A binder at this site on an archaeal SCP2 domain-containing protein faces a mixed chemical problem. The helices present greasy methionine, phenylalanine and isoleucine side chains, while the adjoining strand offers charged groups and a polar backbone. A nanobody has to cover the former without stranding the latter away from water. All structures and binding effects here are computed, and none has been tested by experiment.

Target sequence: MSEAKELIKKMCDLQNSNEEIQKEMAGWSGVVQYKLDGEEFYVEYKSDGTCEFKEGVHSSPTFTVVAPPDFWLAVLKGQEDPVSGFMMGKYRIEGNIMEAQRLAGVIKKFQGKFEL

Starting nanobody sequence: QVQLQESGGGLVQAGGSLRLSCAASGTTVSRNLLGWYRQAPGKEREFVAAILANGITSYADSVKGRFTISRDNAKNTVYLQMNSLKPEDTAVYYCAVVDPGPNYVRGPDYWGQGTQVTVSS

Here is the predicted structure of the unmutated complex.
Amino acid sequence: MSEAKELIKKMCDLQNSNEEIQKEMAGWSGVVQYKLDGEEFYVEYKSDGTCEFKEGVHSSPTFTVVAPPDFWLAVLKGQEDPVSGFMMGKYRIEGNIMEAQRLAGVIKKFQGKFEL
Amino acid sequence: QVQLQESGGGLVQAGGSLRLSCAASGTTVSRNLLGWYRQAPGKEREFVAAILANGITSYADSVKGRFTISRDNAKNTVYLQMNSLKPEDTAVYYCAVVDPGPNYVRGPDYWGQGTQVTVSS
């Protein structure tokens, strides 16, 4: 399990135990699929602000992040900007780009601010 | 048909300012991801700044604190305010948009023709 995958799982656990984060995340639901150099897992986000981390490939994800695990870890740690990284081709998005813009904006807003 | 037209480039002394404009047609700046890139002679094109549909902005480290991306939705135009310009900012500046519809996205889909910025010492 890559460090990026471990951190995403930990972030989901923190979201489920933190009402302030749940309030910030509430109102959107969707499935974010990850493909990090052969690691495939996804997070299901619920409209109440909770989420579920799952192994494998979802049948109909809202969008998929296809990224090198070291780059995505840097994004999660606030060392790389997900918007500039996308614009420079450091990773790609498959699926609904409008939903991906929402998530990228949320990640940037909270980049490095959660206890991870 | 998506078209992007840059303007506002020119010659400016180091320490000076310029404002670039990108007039868009065939796409809506308030609903899409737009950005600025630059390319100096003999170098790879590099990212400068982006603005998301929701108004969140992002900048390359080399321009943070000096450049500001903004937009005017009524004019369907994106701007790049460039302050404290340096000779290394000399490049052709390109406007770009990510407007692929529901397909796979690997960065910008449409590009402008570019506007030259030259910063003299």
């Amino acid at each position: 399990m890559s460090e990026a995958k471990e951190l995403i799982k930990k972030m989901c656990d923190l979201q489920n135990s933190n009402e302030e984060i749940q309030k910030e995340m509430a109102g959107w639901s969707g499935v974010v699929q990850y493909k990090l150099d052969g690691e495939e897992f996804y997070v299901e986000y619920k409209s109440d602000g909770t989420c579920e981390f799952k192994e494998g490939v979802h049948s109909s994800p809202t969008f998929t992040v296809v990224a090198p695990p070291d780059f995505w870890l840097a994004v999660l740690k606030g060392q790389e900007d997900p918007v500039s990284g996308f614009m420079m081709g450091k990773y790609r998005i498959e699926g609904n780009i409008m939903e991906a813009q929402r998530l990228a904006g949320v990640i940037k807003k909270f980049q490095g601010k959660f206890e991870l | 048909q998506v078209q992007l037209q840059e303007s506002g480039g020119g010659l400016v002394q180091a320490g000076g300012s310029l404002r670039l404009s990108c007039a868009a047609s065939g796409t809506t700046v308030s609903r899409n991801l737009l950005g600025w890139y630059r390319q100096a002679p003999g170098k790879e094109r590099e990212f400068v700044a982006a603005i998301l549909a929701n108004g969140i902005t992002s900048y390359a480290d080399s321009v943070k604190g000096r450049f500001t991306i903004s937009r005017d939705n009524a004019k369907n135009t994106v701007y790049l305010q460039m302050n404290s310009l340096k000779p290394e900012d000399t490049a052709v500046y390109y406007c770009a948009v990510v407007d692929p519809g529901p397909n796979y996205v690997r960065g910008p889909d449409y590009w402008g023709q570019g506007t030259q910025v030259t910063v003299s010492s």

Numbering runs sequentially along each chain and follows no antibody scheme. In the starting model, binder residues Leu33, Tyr37, Phe47 and Ala50 gather around target Met87. The binder's CDR2 loop meets target Asp81, Val83 and Gln101, while CDR3 reaches Phe86, Ile97 and the strand from Arg92 to Glu94. Every mutation is made in the binder, on the best design so far, called the parent sequence.

## Round 1: Val98→Asp + Gly107→Val

Carrying Val98→Asp + Gly107→Val, the binder is predicted to bind far more weakly than the parent sequence. In CDR3, Val98 originally rests against target Phe86, which Gly107 only grazes. The variant has no reliable bound structure. Burying a carboxylate beside an aromatic ring is a plausible cost, as is crowding at position 107, but the two cannot be separated.

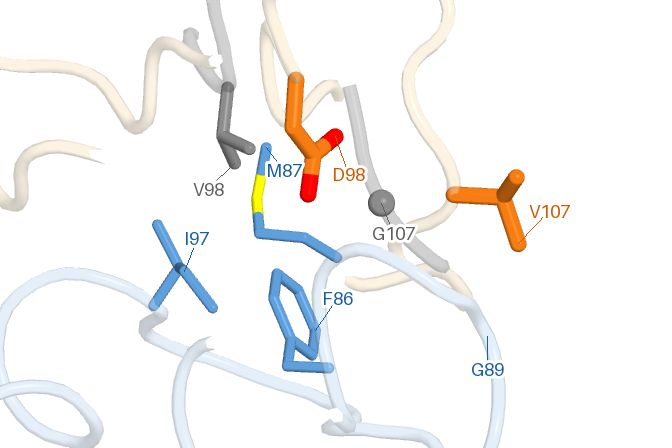
Val98→Asp + Gly107→Val near target Phe86 and Met87, with old side chains gray, new ones orange and target residues blue. In every panel, a dashed line is a polar contact in that particular model; only those that persist from model to model count as bonds in the text.

## Round 2: Ala50→Glu

Grafting Ala50→Glu onto the parent sequence greatly loosens its predicted grip. The small CDR2 alanine sits against target Met87, and with glutamate the model finds no convincing placement. A longer, charged side chain probably lacks both room and a polar partner there.

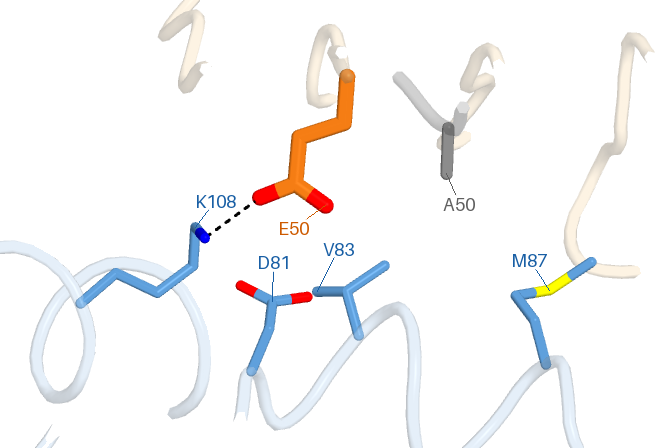
Ala50→Glu with target Val83 and Met87.

## Round 3: Leu34→Val + Ala53→Ser

The interaction made by the Leu34→Val + Ala53→Ser variant keeps roughly the parent's computed strength. Position 34 in CDR1 makes no persistent target contact with either residue. Ser53 in CDR2 retains the backbone hydrogen bond to target Gln101 and adds a side-chain one. Elsewhere, binder Pro100 gains contact with Met98 and binder Arg106 loses Arg92. The extra hydrogen bond may merely replace one to water, and the parent is retained.

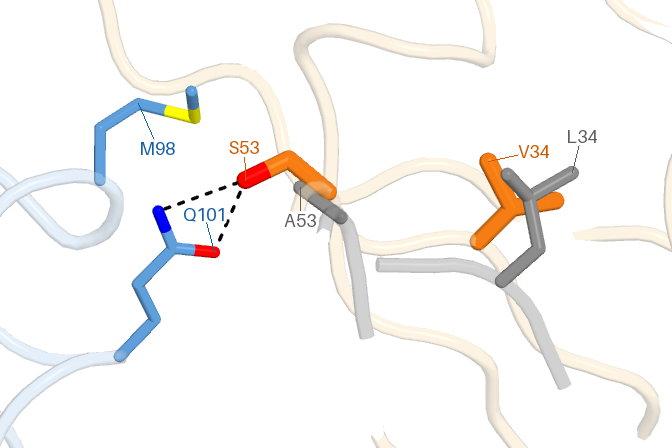
Leu34→Val + Ala53→Ser with target Met98 and Gln101.

## Round 4: Leu33→Tyr + Asn54→Trp

The pair Leu33→Tyr + Asn54→Trp is predicted to reduce affinity. Leu33 in CDR1 touches target Phe86 and Met87. Tyrosine keeps both, reaches Ile97 and Gln101, and hydrogen-bonds to the Ile97 backbone. Trp54 in CDR2 leans on Gln101, which asparagine only brushed, while binder Tyr104 loses Glu94. The mostly richer contacts do not explain the decline, although two bulky rings might strain the fit.

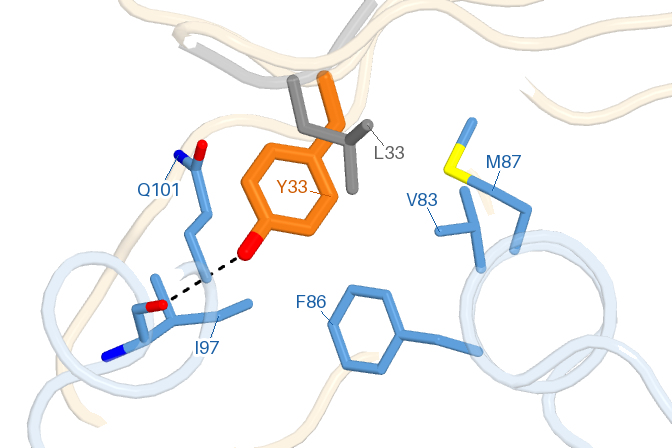
Leu33→Tyr with target Phe86, Met87, Ile97 and Gln101.

## Round 5: Arg106→Ile

With Arg106→Ile, predicted binding is essentially unchanged. Both side chains lie against target Arg92, suggesting that this CDR3 contact needs little more than a hydrocarbon surface. Removing the positive charge brings no evident benefit, so arginine stays.

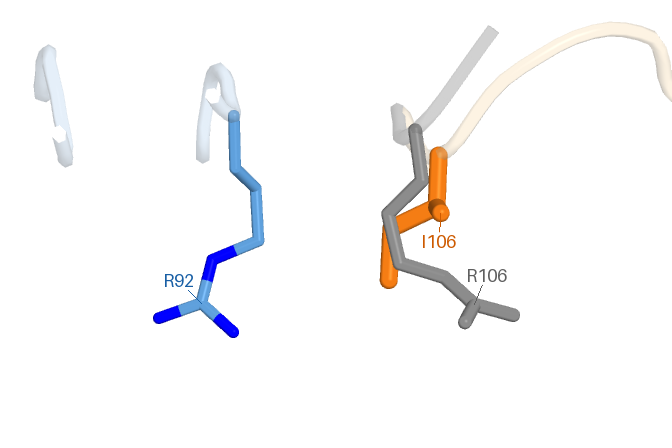
Arg106→Ile beside target Arg92.

## Round 6: Ala50→His + Tyr104→Lys

Introducing Ala50→His + Tyr104→Lys sharply weakens the modelled hold on the target. In the parent, Ala50 meets target Met87 and Tyr104 in CDR3 meets Glu94. Lysine could in principle pair with that glutamate, but no dependable complex emerges. Together with round 2, this suggests that position 50 has little space, though lysine may share the blame.

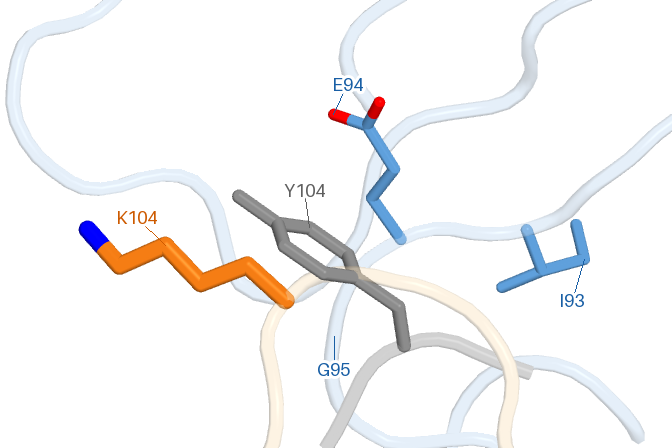
Tyr104→Lys with target Ile93, Glu94 and Gly95.

## Round 7: Gly35→Met + Tyr59→Lys

The Gly35→Met + Tyr59→Lys variant loses much of the parent's predicted binding strength, and its position on the target becomes uncertain. Gly35 in CDR1 lies at the edge of contact with target Met87, whereas Tyr59 in CDR2 has no steady partner. Glycine may contribute by leaving a hollow for Met87 that a new side chain would fill.

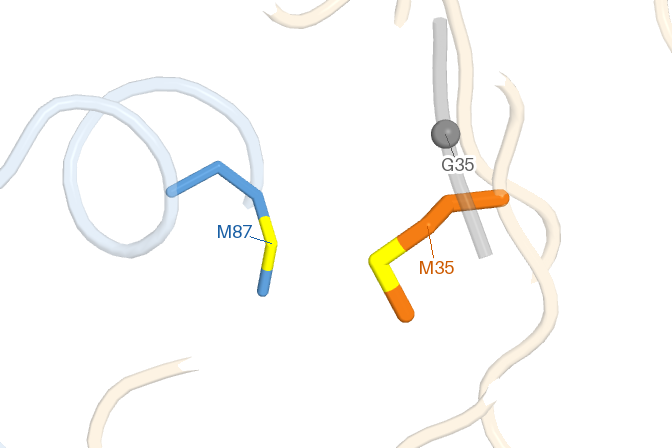
Gly35→Met beside target Met87.

## Round 8: Gly35→Tyr + Val98→Asp

Combining Gly35→Tyr + Val98→Asp is computed to lower affinity severely. Again there is no trustworthy complex to inspect. Tyrosine presumably intrudes on the space for target Met87, while aspartate replaces a nonpolar contact to Phe86 with a charge. Either could be enough.

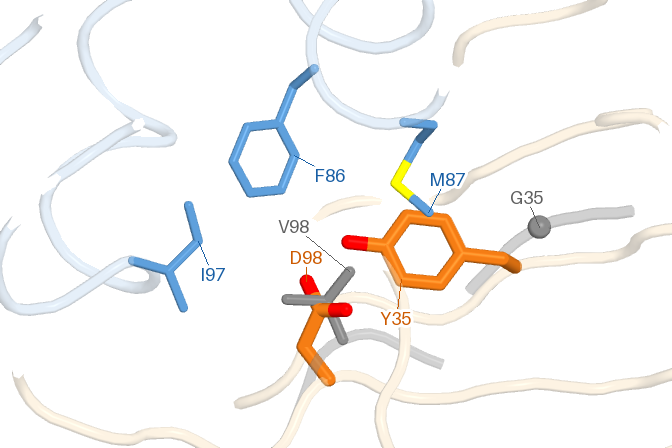
Gly35→Tyr + Val98→Asp with target Phe86, Met87 and Ile97.

## Round 9: Leu33→Ser + Val98→Leu

Carrying Leu33→Ser + Val98→Leu, the binder is impaired in predicted binding. Serine gives up leucine's packing on target Phe86 and Met87, only skimming Met87 and Gln101. Leu98 keeps Phe86 and extends to Met87. Lost nonpolar cover at position 33 is a likely cause, which the larger residue at 98 apparently fails to offset.

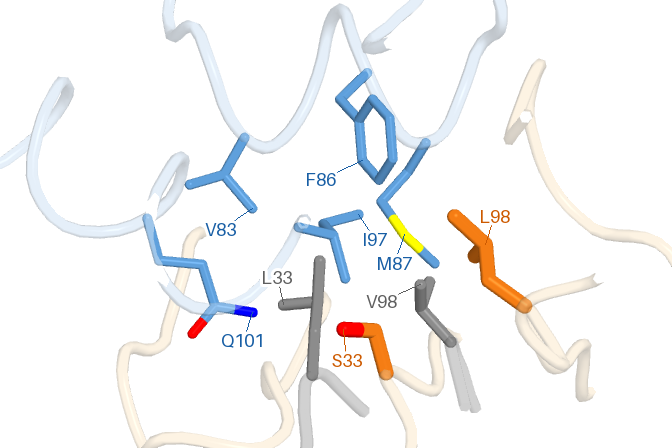
Leu33→Ser + Val98→Leu with target Phe86, Met87 and Gln101.

## Round 10: Gly101→Leu + Val105→Thr

Adding Gly101→Leu + Val105→Thr to CDR3 leaves the predicted grip much as it was. Binder position 101 stays clear of lasting contact. Thr105 loses valine's packing on target Phe86 but preserves the backbone hydrogen bond with Ile93, which may matter more. Binder Arg106 gains Gly89 and binder Pro100 loses Ile97. Neither mutation is kept.

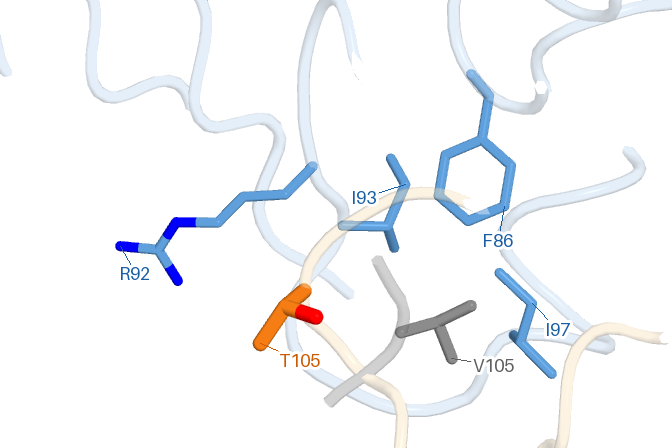
Val105→Thr with target Phe86 and Ile93.

## Round 11: Arg31→Phe + Leu33→Ile

The interaction made by the Arg31→Phe + Leu33→Ile variant gains predicted strength, and this becomes the parent sequence. CDR1 position 31 only grazes target Met98, before and after. Isoleucine at 33 keeps Met87 and trades Phe86 for Gln101. A medium aliphatic residue may fit here better than tyrosine or serine, but the gain belongs to the pair, and the contacts do not settle its source.

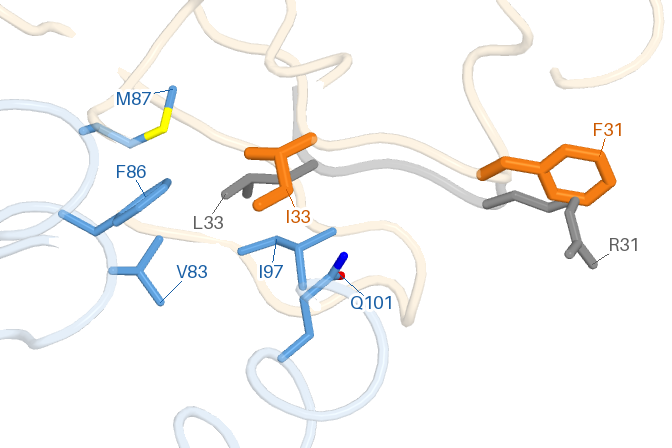
Arg31→Phe + Leu33→Ile with target Phe86, Met87 and Gln101.

## Round 12: Gly35→Pro + Ser58→Ile

The pair Gly35→Pro + Ser58→Ile brings a large predicted loss of affinity, with no well-defined complex. In the parent, Ser58 in CDR2 touches target Val83 and hydrogen-bonds to Asp81 and the Ser84 backbone. Isoleucine has no hydroxyl for such bonds. Proline, meanwhile, may distort the binder's backbone and crowd target Met87, so both changes are suspect.

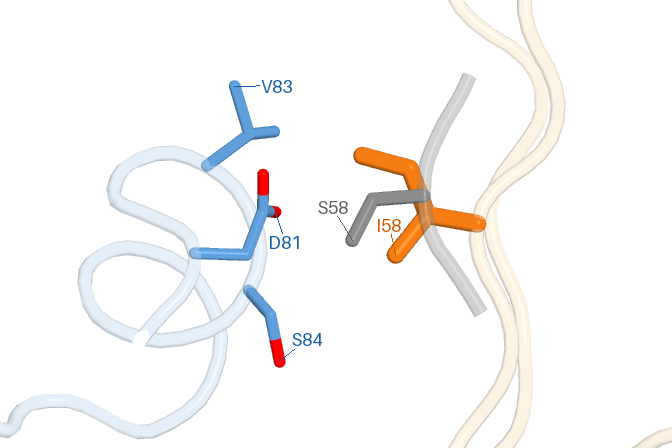
Ser58→Ile with target Asp81, Val83 and Ser84.

## Round 13: Tyr104→Phe

With Tyr104→Phe, the binder is expected to bind about as well as its parent. Tyrosine lies against target Glu94, while phenylalanine only brushes Ile93 and Gly95. Neither the hydroxyl nor the Glu94 contact appears essential, and the parent stands.

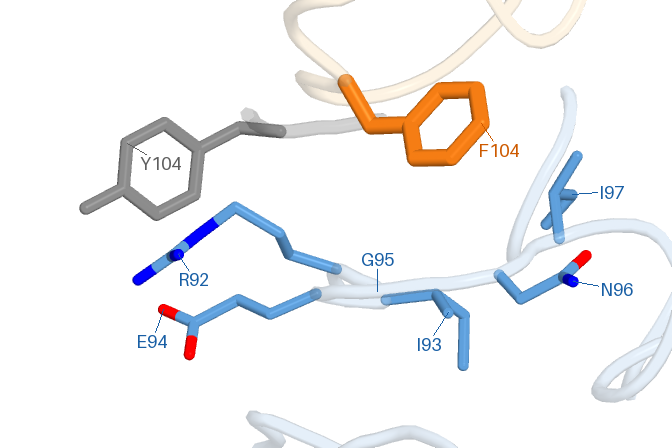
Tyr104→Phe with target Ile93, Glu94 and Gly95.

## Round 14: Tyr104→Trp

Grafting Tyr104→Trp onto the parent makes little difference to its modelled grip. The larger ring keeps target Glu94 and also covers Arg92. These flexible, charged side chains are already comfortable in water, so covering them may earn little. Tyrosine remains.

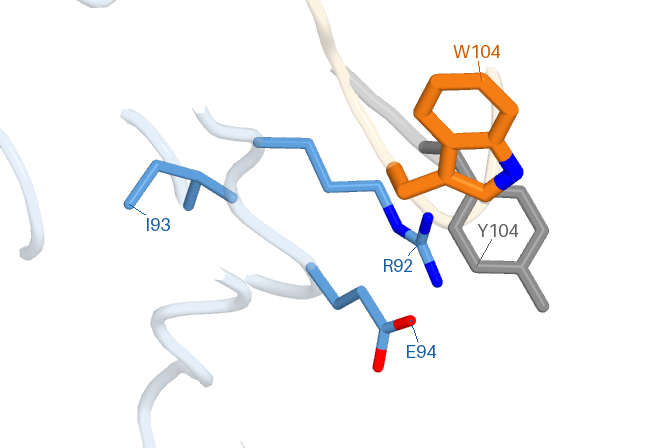
Tyr104→Trp with target Arg92 and Glu94.

## Round 15: Pro100→Thr + Val105→Ala

The Pro100→Thr + Val105→Ala variant is computed to bind more strongly, and both CDR3 mutations are carried forward. Pro100 makes only glancing contact with target Ile97 in this parent, whereas threonine packs against it. Ala105 preserves valine's contacts with Phe86 and Ile97 and its backbone bond to Ile93. Replacing a rigid proline and trimming a side chain may let the loop settle closer, though neither change is tested alone.

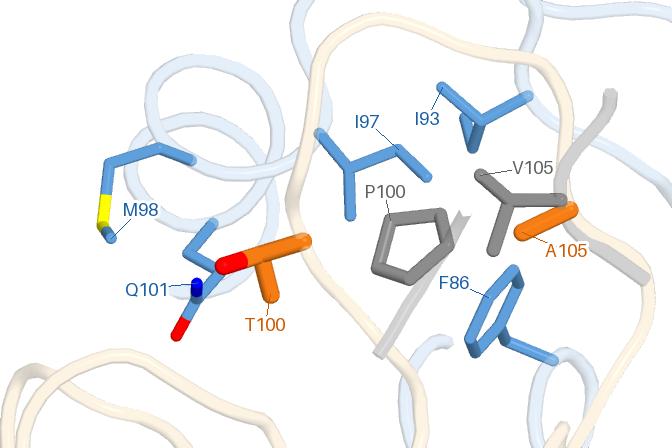
Pro100→Thr + Val105→Ala with target Phe86, Ile93 and Ile97.

## Round 16: Tyr104→Glu + Ala105→Val

Together, Tyr104→Glu + Ala105→Val are about neutral for predicted affinity and are not adopted. Glu104 forms a salt bridge with target Arg92 but also sits against the like-charged Glu94, so attraction and repulsion may cancel. Val105 keeps Phe86 and the Ile93 backbone bond while losing Ile97. Restoring valine without evident cost hints that Thr100 matters in round 15, but the accompanying glutamate prevents a clean test.

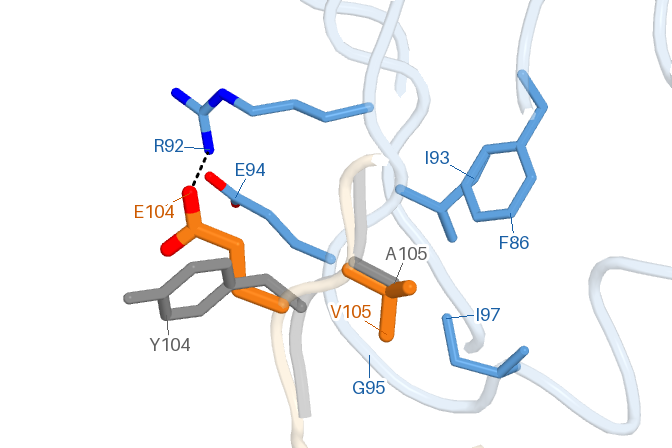
Tyr104→Glu + Ala105→Val with target Phe86, Arg92, Glu94 and Ile97.

## Round 17: Gly35→Lys + Gly107→Tyr

Carrying Gly35→Lys + Gly107→Tyr, the binder is heavily impaired in predicted binding and cannot be placed with confidence. The two glycines lie just within reach of target Met87 and Phe86, respectively. Large replacements probably keep the surfaces apart, and lysine also brings a charge to a nonpolar patch.

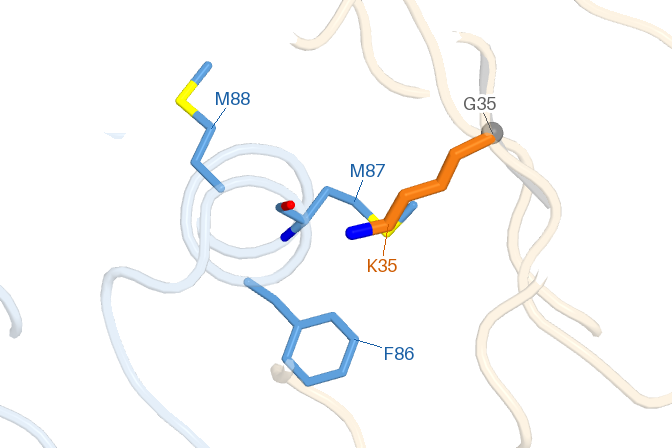
Gly35→Lys, with the variant laid onto the earlier design's pose, near target Phe86, Met87 and Met88.

## Round 18: Pro102→Arg

Grafting Pro102→Arg onto the parent tightens its predicted grip, and the mutation is kept. Proline in CDR3 only skims target Gly95, and arginine just as lightly touches Gly95 and Ile97. Elsewhere, binder Gly107 gains a backbone hydrogen bond with target Phe86, while binder Ser58 loses its bond to the Ser84 backbone. With no salt bridge formed, the benefit probably comes from letting the loop rearrange.

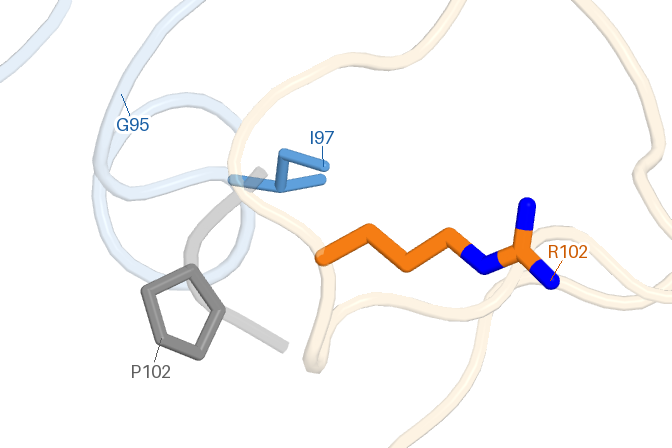
Pro102→Arg with target Gly95 and Ile97.

## What the target asks of a binder

The best design combines Arg31→Phe + Leu33→Ile + Pro100→Thr + Pro102→Arg + Val105→Ala. Its interface is modelled with confidence, and it is predicted to bind far better than the starting nanobody.

Final sequence: QVQLQESGGGLVQAGGSLRLSCAASGTTVSFNILGWYRQAPGKEREFVAAILANGITSYADSVKGRFTISRDNAKNTVYLQMNSLKPEDTAVYYCAVVDTGRNYARGPDYWGQGTQVTVSS

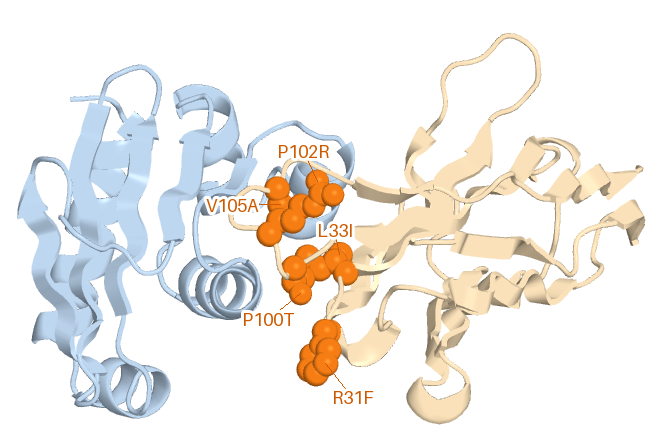
The whole final complex, with the target pale blue, the binder pale orange and side chains that differ from the start shown as orange spheres.

The predictions favor a close, nonpolar fit around target Phe86 and Met87. Binder Ile33 and Val98 supply medium aliphatic side chains, framework Tyr37 and Phe47 supply rings, and Tyr37 also hydrogen-bonds to the Met87 backbone. Ala50, Gly35 and Gly107 appear best left small, although the glycines are only ever changed alongside another residue. In CDR2, Leu52 covers target Val83 and Gln101, the Ala53 backbone bonds to Gln101, and a small hydroxyl-bearing residue at 58 suits Asp81.

Along CDR3, the models favor backbone pairing, with binder Asn103, Ala105 and Gly107 bonding to target Gly95, Ile93 and Phe86, respectively. Threonine at 100 against target Ile97, a compact residue at 105 and arginine in place of proline at 102 all go with this arrangement. Binder positions 104 and 106 accept varied side chains without a predicted gain. The changes to avoid are bulk or charge at 35 and 50, bulk at 107, an acid at 98, and probably a very small or very large residue at 33.